The target is an anti-anti-sigma regulatory factor (antagonist of anti-sigma factor) from Oceanospirillales.

Target sequence: MTSGRVQVAFHQRMHIIRLLGDVRLNLCSTLERYLDDILARPDFDNVIVDLSAADGVDSTTLGQIAKISILCRDRFGIVPTISSPNPGITRILLSMGFDQVFHIVDEPFKDEASFQEWVADSLCEDEAREQVIAAHRVLMSLNEKNKNTFKELVDSLESDRSHS

Starting binder sequence: MKKYDRVKERLNPNDDEAQILVLIKFDVEYIVEQEGDEELLEKLQEVLKKQFGKAYKLFRRLLEEVEAEEAAEQ

Here is the predicted structure of the unmutated complex.
């Protein structure tokens, strides 16, 4: 109940991932599995990231979400969509340049697709620190503002990697 | 963390640095909880204070207000 949930569907030629509740951290293996799922079913028209049931996000989760856009652009030449009816979440997305890599809409996703609950940690067992580093590097790659915002955090986490 | 959400609600929605700092604070708390490393916590707090300056001071002031309110609600 305290951590976020992830649901996925393939419906009407759309890959859909829904993030629910307190969506903060621990999505590494789930998002890697989702990227693989998209690659395994390449005959589609759109990818939808549904944040309409999300209560909160963090910067690590946002970096993991940004990987979806990078995949869509690089492998399929498309721009995915984010459904973000929460104006607070939308403001955060805009502040990190997500409107340059996603189509952001404020309408909730209303389709009655058959969603499956996902819990997939077999692909990635990184420490929390490594998950945070990797996600923030993705955010840094989106633009120079993000690079400047997160550089010292990432450098600090990396310099302490020899923990013991 | 419920108190960081209450801090976020009090921030100017156009103050991007303060809003981003709150999101980072969620990640820092998660790492510290998983590793139990107080030395890392102190290091990361100093990095954020240096990087975010005034936004960090505002965050700290608002957090103290929220914590005081939560104590009074008990």
């Amino acid at each position: 109940m305290t951590s976020g949930r992830v649901q996925v569907a393939f419906h009407q030629r759309m890959h859909i991932i829904r993030l629910l509740g307190d969506v903060r951290l621990n999505l590494c293996s789930t998002l890697e599995r989702y990227l693989d799922d998209i690659l395994a079913r390449p005959d589609f028209d759109n990818v939808i990231v549904d944040l309409s049931a999300a209560d909160g996000v963090d910067s690590t989760t946002l970096g993991q979400i940004a990987k979806i856009s990078i995949l869509c652009r690089d492998r399929f030449g498309i721009v995915p969509t984010i459904s973000s009816p929460n104006p607070g979440i939308t403001r955060i997305l805009l502040s990190m340049g997500f409107d340059q890599v996603f189509h952001i809409v404020d309408e909730p996703f209303k389709d009655e697709a058959s969603f499956q609950e996902w819990v997939a940690d077999s692909l990635c067992e990184d420490e929390a620190r490594e998950q945070v580093i990797a996600a923030h590097r993705v955010l840094m790659s989106l633009n120079e503002k993000n690079k400047n915002t997160f550089k010292e955090l990432v450098d600090s986490l990396e310099s302490d990697r020899s923990h013991s | 963390m419920k108190k960081y959400d209450r801090v976020k609600e009090r921030l100017n929605p156009n103050d991007d640095e303060a809003q981003i700092l709150v999101l980072i604070k969620f990640d820092v708390e998660y790492i510290v909880e998983q590793e139990g490393d107080e030395e890392l916590l102190e290091k990361l707090q100093e990095v954020l204070k240096k990087q975010f300056g005034k936004a960090y001071k505002l965050f700290r002031r608002l957090l103290e207000e929220v914590e005081a309110e939560e104590a009074a609600e008990q």

Every structure and binding outcome here is computed, and none has been measured.

The first trial changes leucine 23 to histidine and isoleucine 31 to aspartate in the binder's second helix, and is predicted to be severely damaging. Leu23 originally rests against the target's Val57, Asp58, Ser59 and Ile92, and Ile31 against its Ala128, Arg129, Val132 and Leu157. The variant has no reliable bound arrangement. Polar groups probably suit these largely hydrophobic patches poorly, though either change could be responsible. The starting binder remains the working design.

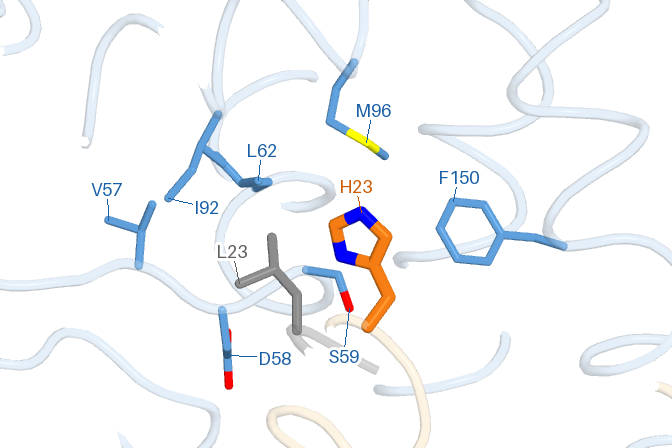
Leucine 23 to histidine near the target's Val57, Ser59 and Ile92, with the old side chain gray, the new one orange and target residues blue. Only one of the repeated predictions is pictured each time, with dashes for its possible hydrogen bonds; a bond that most other predictions lack is treated as absent in the text.

Trial 2 takes isoleucine 20 to valine in the second helix and leucine 40 to lysine in the third. The pair is predicted to be highly damaging. Ile20 lies against the target's Met96 and Phe150, and Leu40 against its Arg129 and Asp160, but the variant's placement is too uncertain to read. Valine may underfill its hydrophobic site, or lysine may sit badly beside arginine. Neither is kept.

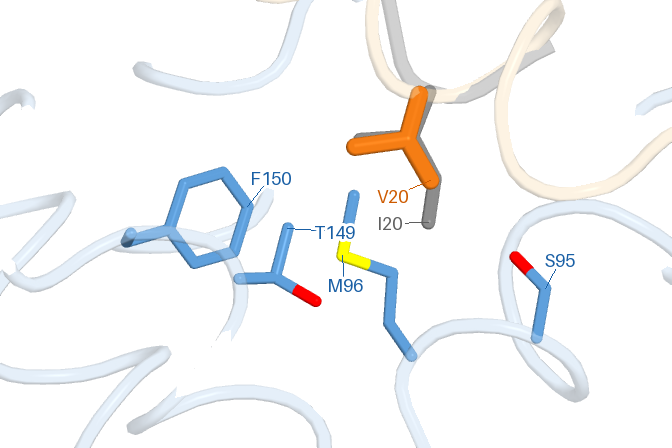
Isoleucine 20 to valine, with the target's Met96 and Phe150.

Two loop changes, asparagine 14 to glutamine and aspartate 37 to arginine, make up trial 3 and are predicted to be damaging. Gln14 keeps the backbone hydrogen bond to the target's Arg91 but loses the side-chain one. Arg37 turns repulsion from the target's Asp160 into a salt bridge, yet brings positive charge near its Arg129. The reversal may simply exchange one repulsion for another, and both changes are dropped.

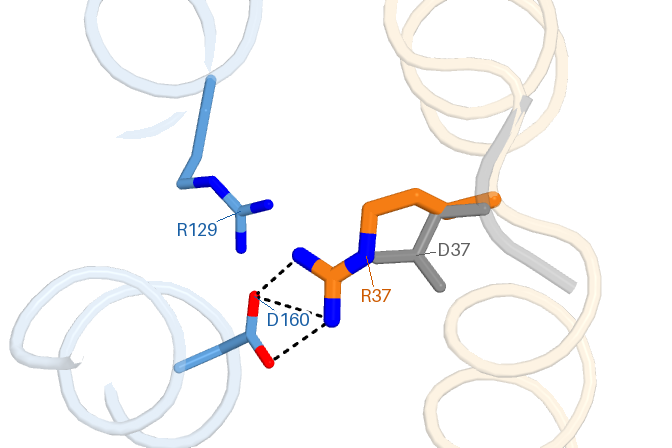
Aspartate 37 to arginine, with the target's Arg129 and Asp160.

In trial 4, glutamine 51 to threonine in the third helix is predicted to be advantageous. Glutamine hydrogen-bonds to the backbone of the target's Asn148, whereas threonine nestles against its Thr149. A snug fit from a short, branched side chain may be worth more than a hydrogen bond from a flexible one. Thr51 enters the working design.

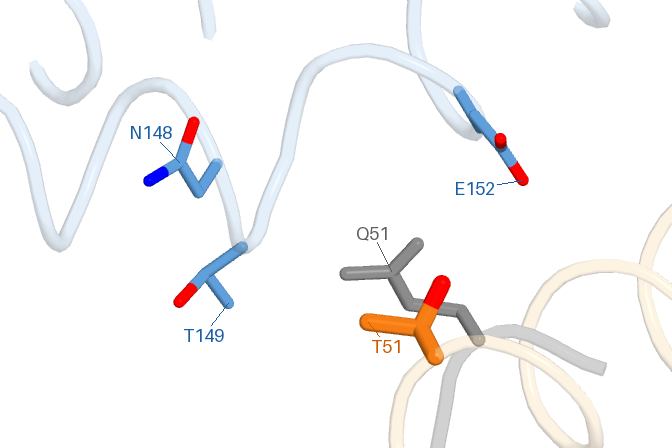
Glutamine 51 to threonine, with the target's Asn148, Thr149 and Glu152.

For trial 5, glutamate 35 to alanine in the second helix and leucine 44 to phenylalanine in the third, the predicted effect is severely damaging. Glu35 forms a salt bridge with the target's Arg129, and Leu44 touches its Leu157. No dependable complex emerges for the variant. Alanine cannot pair with arginine and the ring may be too bulky, but these possibilities cannot be separated. Both original residues stay.

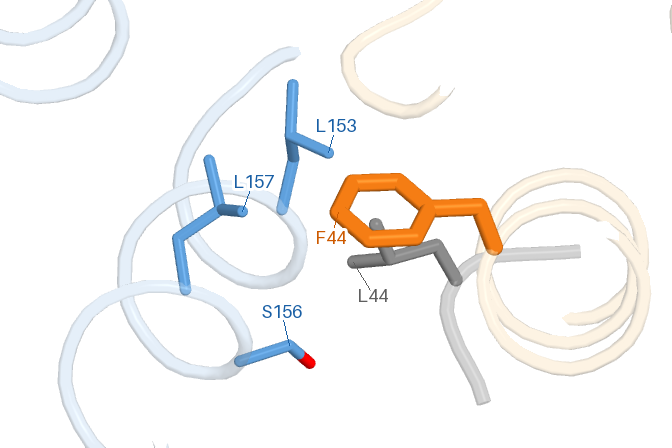
Leucine 44 to phenylalanine, overlaid on the earlier design's pose, with the target's Leu153, Ser156 and Leu157.

Trial 6 combines aspartate 5 to tryptophan in the first helix with aspartate 27 to histidine in the second, and is predicted to be very damaging. Asp5 pairs with the target's Arg24. Asp27, despite neighboring the target's Asp58, hydrogen-bonds to its Ser59 and to both the side chain and backbone of its Thr60. The variant's position is unresolved, but a ring would plausibly struggle to replace a compact carboxylate in that network. The pair is discarded.

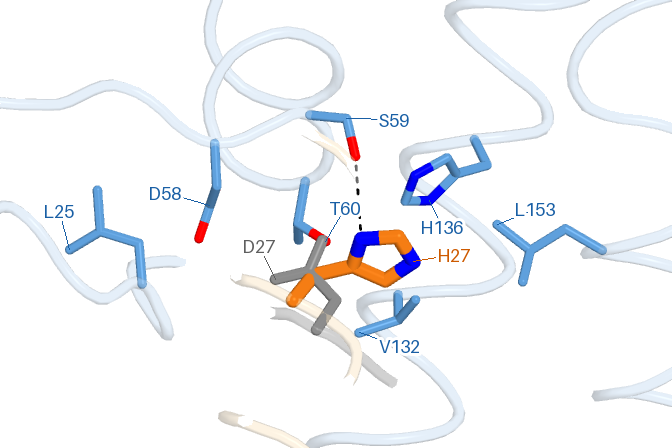
Aspartate 27 to histidine, with the target's Asp58, Ser59 and Thr60.

Glutamate 65 to glutamine, in trial 7, is predicted to be tolerated, with no real gain. Neither side chain makes lasting contact with the target from this spot in the fourth helix, which probably explains why the charge matters little. Glu65 stays.

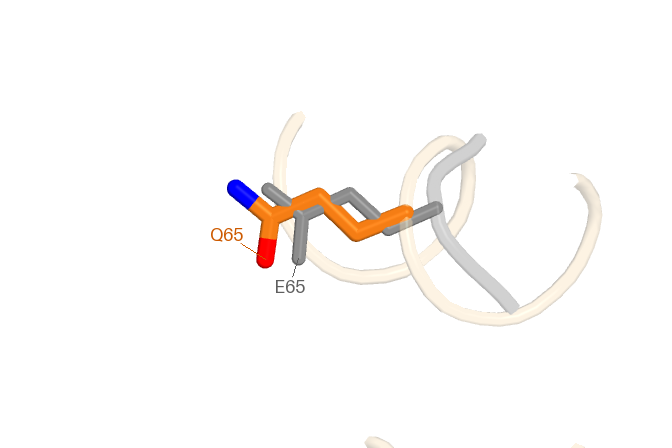
Glutamate 65 to glutamine, with no target residue near enough to draw.

Trial 8 changes isoleucine 24 to valine and phenylalanine 26 to tyrosine in the second helix, a combination predicted to be advantageous. Val24 preserves the contact with the target's Phe150. Tyr26 still lies against the target's Arg24, now hydrogen-bonds to it, and also reaches its Asp58. A hydroxyl suits these charged neighbors, although the benefit cannot be assigned to tyrosine alone. Both changes join the working design.

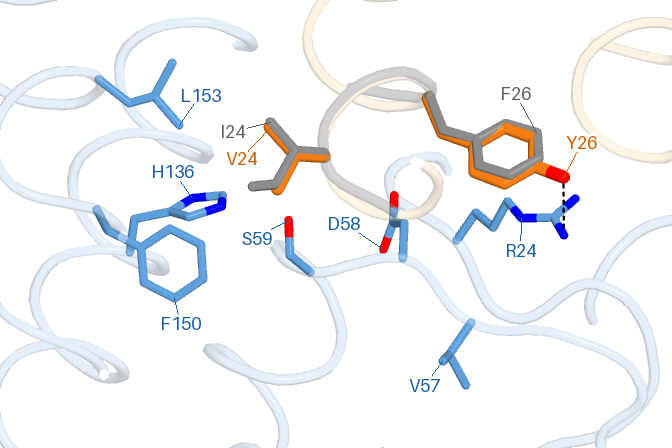
Isoleucine 24 to valine and phenylalanine 26 to tyrosine, with the target's Arg24, Asp58 and Phe150.

With isoleucine 31 to tyrosine and, in the third helix, lysine 43 to asparagine, trial 9 is predicted to be strongly damaging. Tyr31 touches the target's Ala128 but gives up isoleucine's contacts with Arg129, Val132 and Leu157. Asn43 only grazes the target's Ser156 and loses lysine's salt bridge to its Asp160. One replacement seems too large and the other too short, and neither is kept.

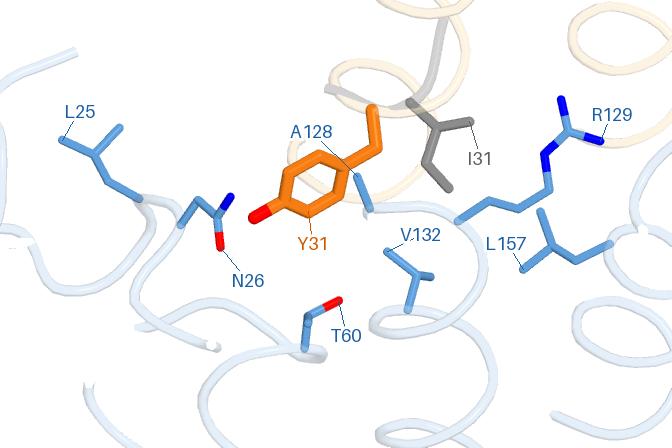
Isoleucine 31 to tyrosine, with the target's Ala128, Arg129, Val132 and Leu157.

Trial 10 pairs valine 24 to glutamate with valine 47 to isoleucine in the third helix. The prediction is that this is damaging, even though contacts are added. Glu24 stays against the target's Phe150 and hydrogen-bonds to its Ser59 and His136, while Ile47 extends from the target's Glu152 to its Leu153. However, the binder's Leu23 and Asp27 lose their contacts with Ser59. The new carboxylate may be costly to bury, or may disturb these neighbors. Both valines remain.

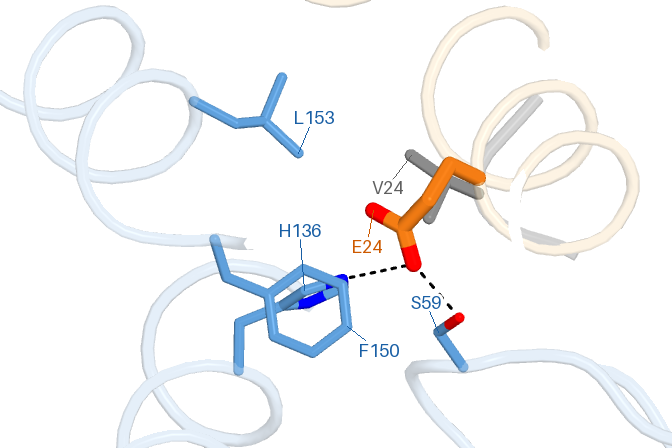
Valine 24 to glutamate, with the target's Ser59, His136 and Phe150.

Tyrosine 26 to aspartate, alone in trial 11, is predicted to be severely damaging. Aspartate forms a salt bridge with the target's Arg24, but the ring's packing against Arg24 and Asp58 disappears. The binder's Asp5 also loses its own bridge to that arginine, and its Leu23 leaves the target's Val57 and Ser59. Charge pairing apparently cannot replace the aromatic surface, so Tyr26 stays.

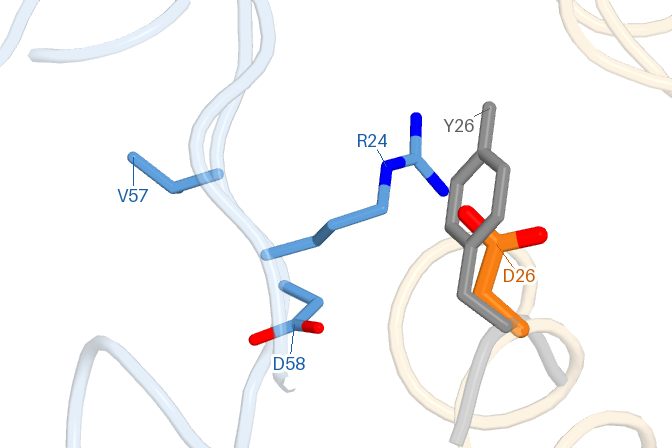
Tyrosine 26 to aspartate, with the target's Arg24, Val57 and Asp58.

In trial 12, lysine 49 to arginine in the third helix is predicted to be tolerated. Both are positive and neither steadily touches the target. The binder's Lys43 loses its salt bridge to the target's Asp160 without evident cost, suggesting that this bridge is dispensable. The working design is unchanged.

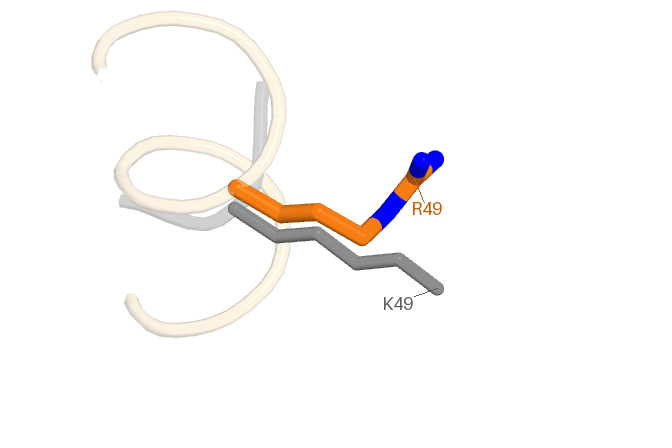
Lysine 49 to arginine, with no target residue within drawing range.

Trial 13 makes the changes tyrosine 26 to glutamine and valine 47 to arginine, which together are predicted to be highly damaging. Gln26 retains a hydrogen bond to the target's Arg24 but lacks the ring's packing. Arg47 gains a salt bridge to the target's Glu152 and a hydrogen bond to its Ser156, while the binder's Leu23 and Leu44 lose the target's Val57 and Leu157, respectively. New polar bonds again seem poor compensation for lost packing, and both changes are set aside.

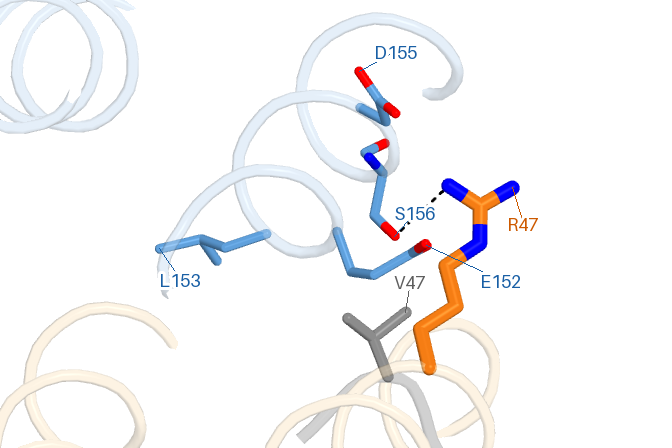
Valine 47 to arginine, with the target's Glu152 and Ser156.

The single change in trial 14, isoleucine 20 to phenylalanine, is predicted to be very damaging. Isoleucine touches the target's Met96 and Phe150, whereas phenylalanine keeps only Met96. The site probably selects for shape as well as hydrophobicity. Ile20 is retained.

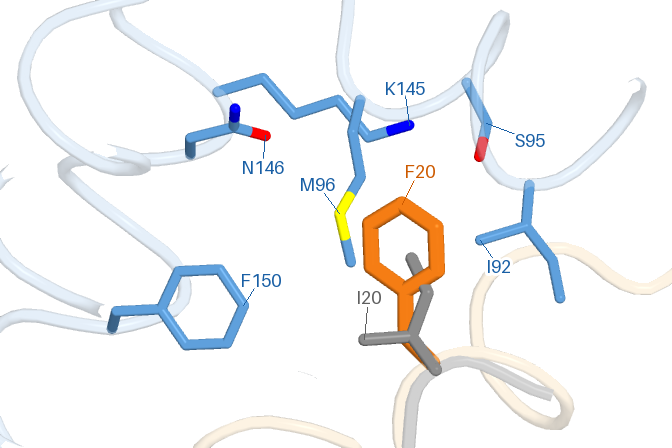
Isoleucine 20 to phenylalanine, with the target's Met96 and Phe150.

Trial 15 changes the binder's N-terminal methionine 1 to serine and valine 47 to alanine, and is predicted to be advantageous. Ser1 just brushes the target's Arg24, where methionine has no steady contact, and Ala47 still meets its Glu152. The binder's Leu23 gains a backbone-to-backbone hydrogen bond with the target's Ser59, and Val24 reaches the target's Leu153. Alanine may let the helices settle closer, though its contribution is not isolated. Both changes are carried forward.

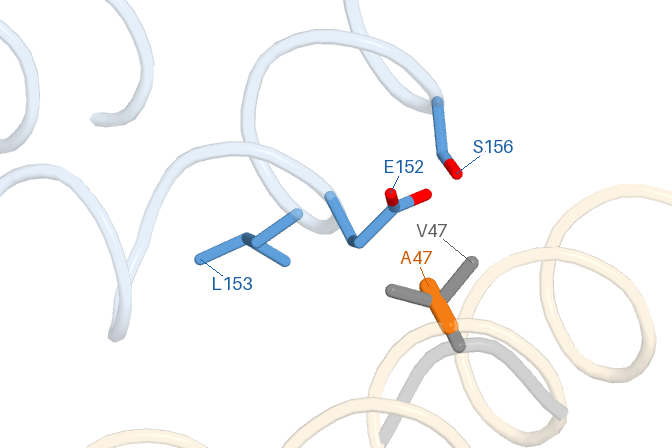
Valine 47 to alanine, with the target's Glu152, Leu153 and Ser156.

Aspartate 5 to tryptophan returns in trial 16 alongside leucine 40 to histidine, with a severely damaging predicted result. Trp5 trades the salt bridge to the target's Arg24 for contacts with its Asp22 and Gly56. His40 still touches the target's Asp160 and hydrogen-bonds to it and to Arg129. Meanwhile the binder's Leu23 loses the target's Val57 and the backbone bond to Ser59, and Val24 loses the target's Leu153. Gains at the edges may be unseating the center, and neither change is adopted.

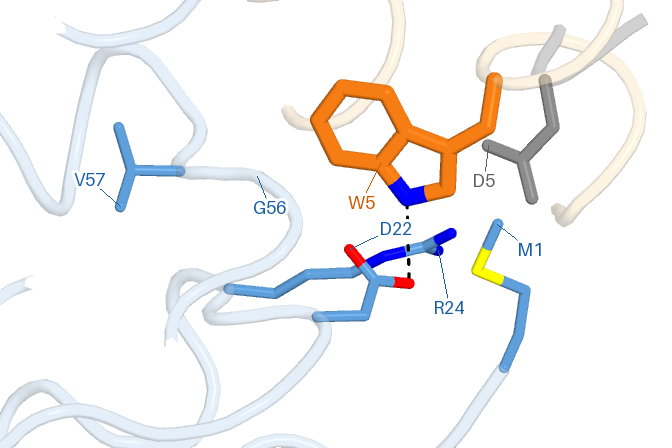
Aspartate 5 to tryptophan, with the target's Asp22, Arg24 and Gly56.

In trial 17, isoleucine 31 to leucine and lysine 49 to arginine are predicted to be tolerated. Leu31 keeps the target's Arg129 and Val132 and swaps its Leu157 for Ala128, while Arg49 again has no steady partner. A similarly sized aliphatic residue appears sufficient at position 31, but with no gain the working design stands.

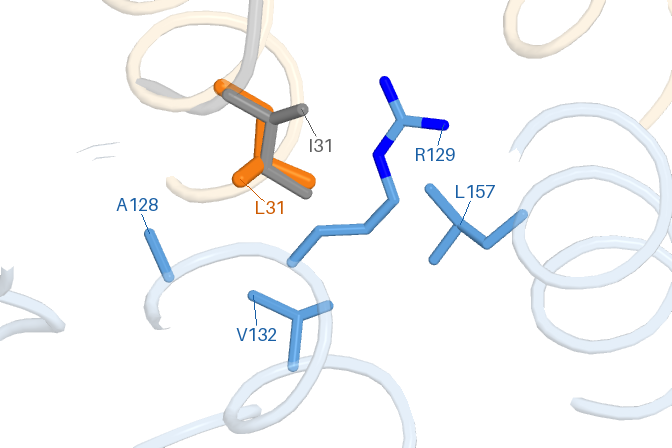
Isoleucine 31 to leucine, with the target's Ala128, Arg129, Val132 and Leu157.

Trial 18, leucine 11 to valine and asparagine 14 to lysine in the loop after the first helix, is predicted to be tolerated. Position 11 makes no lasting target contact either way. Lys14 loses the side-chain hydrogen bond to the target's Arg91 but keeps the backbone bond and packing. Gln14 does the same in trial 3, so that lost bond is unlikely to explain the earlier damage. Neither change is taken up.

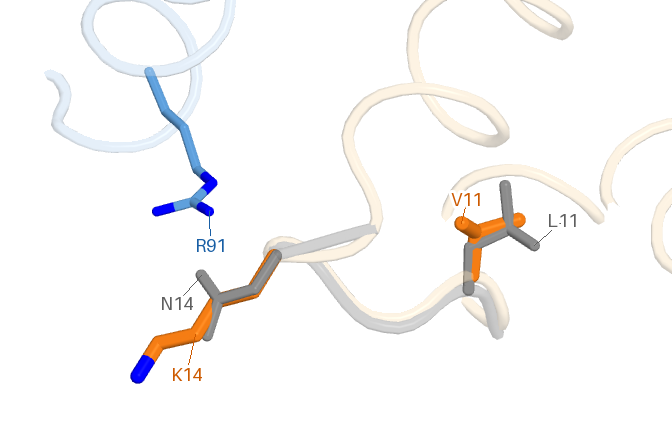
Asparagine 14 to lysine and leucine 11 to valine, with the target's Arg91.

Aspartate 16 to asparagine and glutamine 34 to glutamate, both in the second helix, form trial 19 and are predicted to be tolerated. Asn16 keeps touching the target's Ser95 but loses the salt bridge to its Arg91. Glu34 replaces packing against the target's Glu125 with a like-charge approach. The contacts look poorer and do not explain the level outcome. The working design is left as it is.

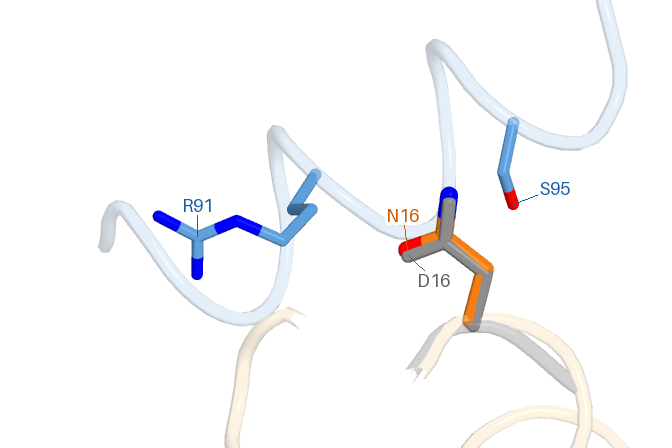
Aspartate 16 to asparagine, with the target's Arg91 and Ser95.

The best design is the one from trial 15, carrying Ser1, Val24, Tyr26, Ala47 and Thr51. It has a confidently modelled interface and is predicted to bind far better than the starting binder.

Final binder sequence: SKKYDRVKERLNPNDDEAQILVLVKYDVEYIVEQEGDEELLEKLQEALKKTFGKAYKLFRRLLEEVEAEEAAEQ

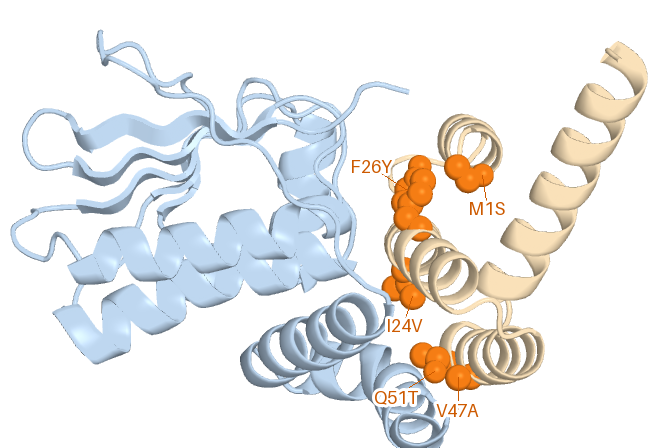
The final complex, with the target pale blue, the binder pale orange and side chains that differ from the start as orange spheres.

The predictions favor a binder whose second helix carries the interface with well-fitted hydrophobic side chains: Ile20 against the target's Met96 and Phe150, Leu23 against its Val57 and Ile92, Val24 against its Phe150 and Leu153, and isoleucine or leucine at 31 against its Val132. Binder position 26 wants an aromatic ring over the target's Arg24. The favored design also keeps Asp27 bonded to the target's Ser59 and Thr60, and Asp5 and Glu35 paired with its Arg24 and Arg129, although none of these three is tested alone.

Along the binder's third helix, the predictions favor Leu40 and Leu44 near the target's Asp160 and Leu157, with small residues, Ala47 and Thr51, facing its Glu152 and Thr149. Binder positions 11, 14, 16, 34, 49 and 65 allow some latitude. The clearest things to avoid are phenylalanine at 20 and aspartate at 26. More tentatively, the paired changes argue against bulky or charged residues in the aliphatic sites, and against gaining a hydrogen bond or salt bridge at the expense of central packing.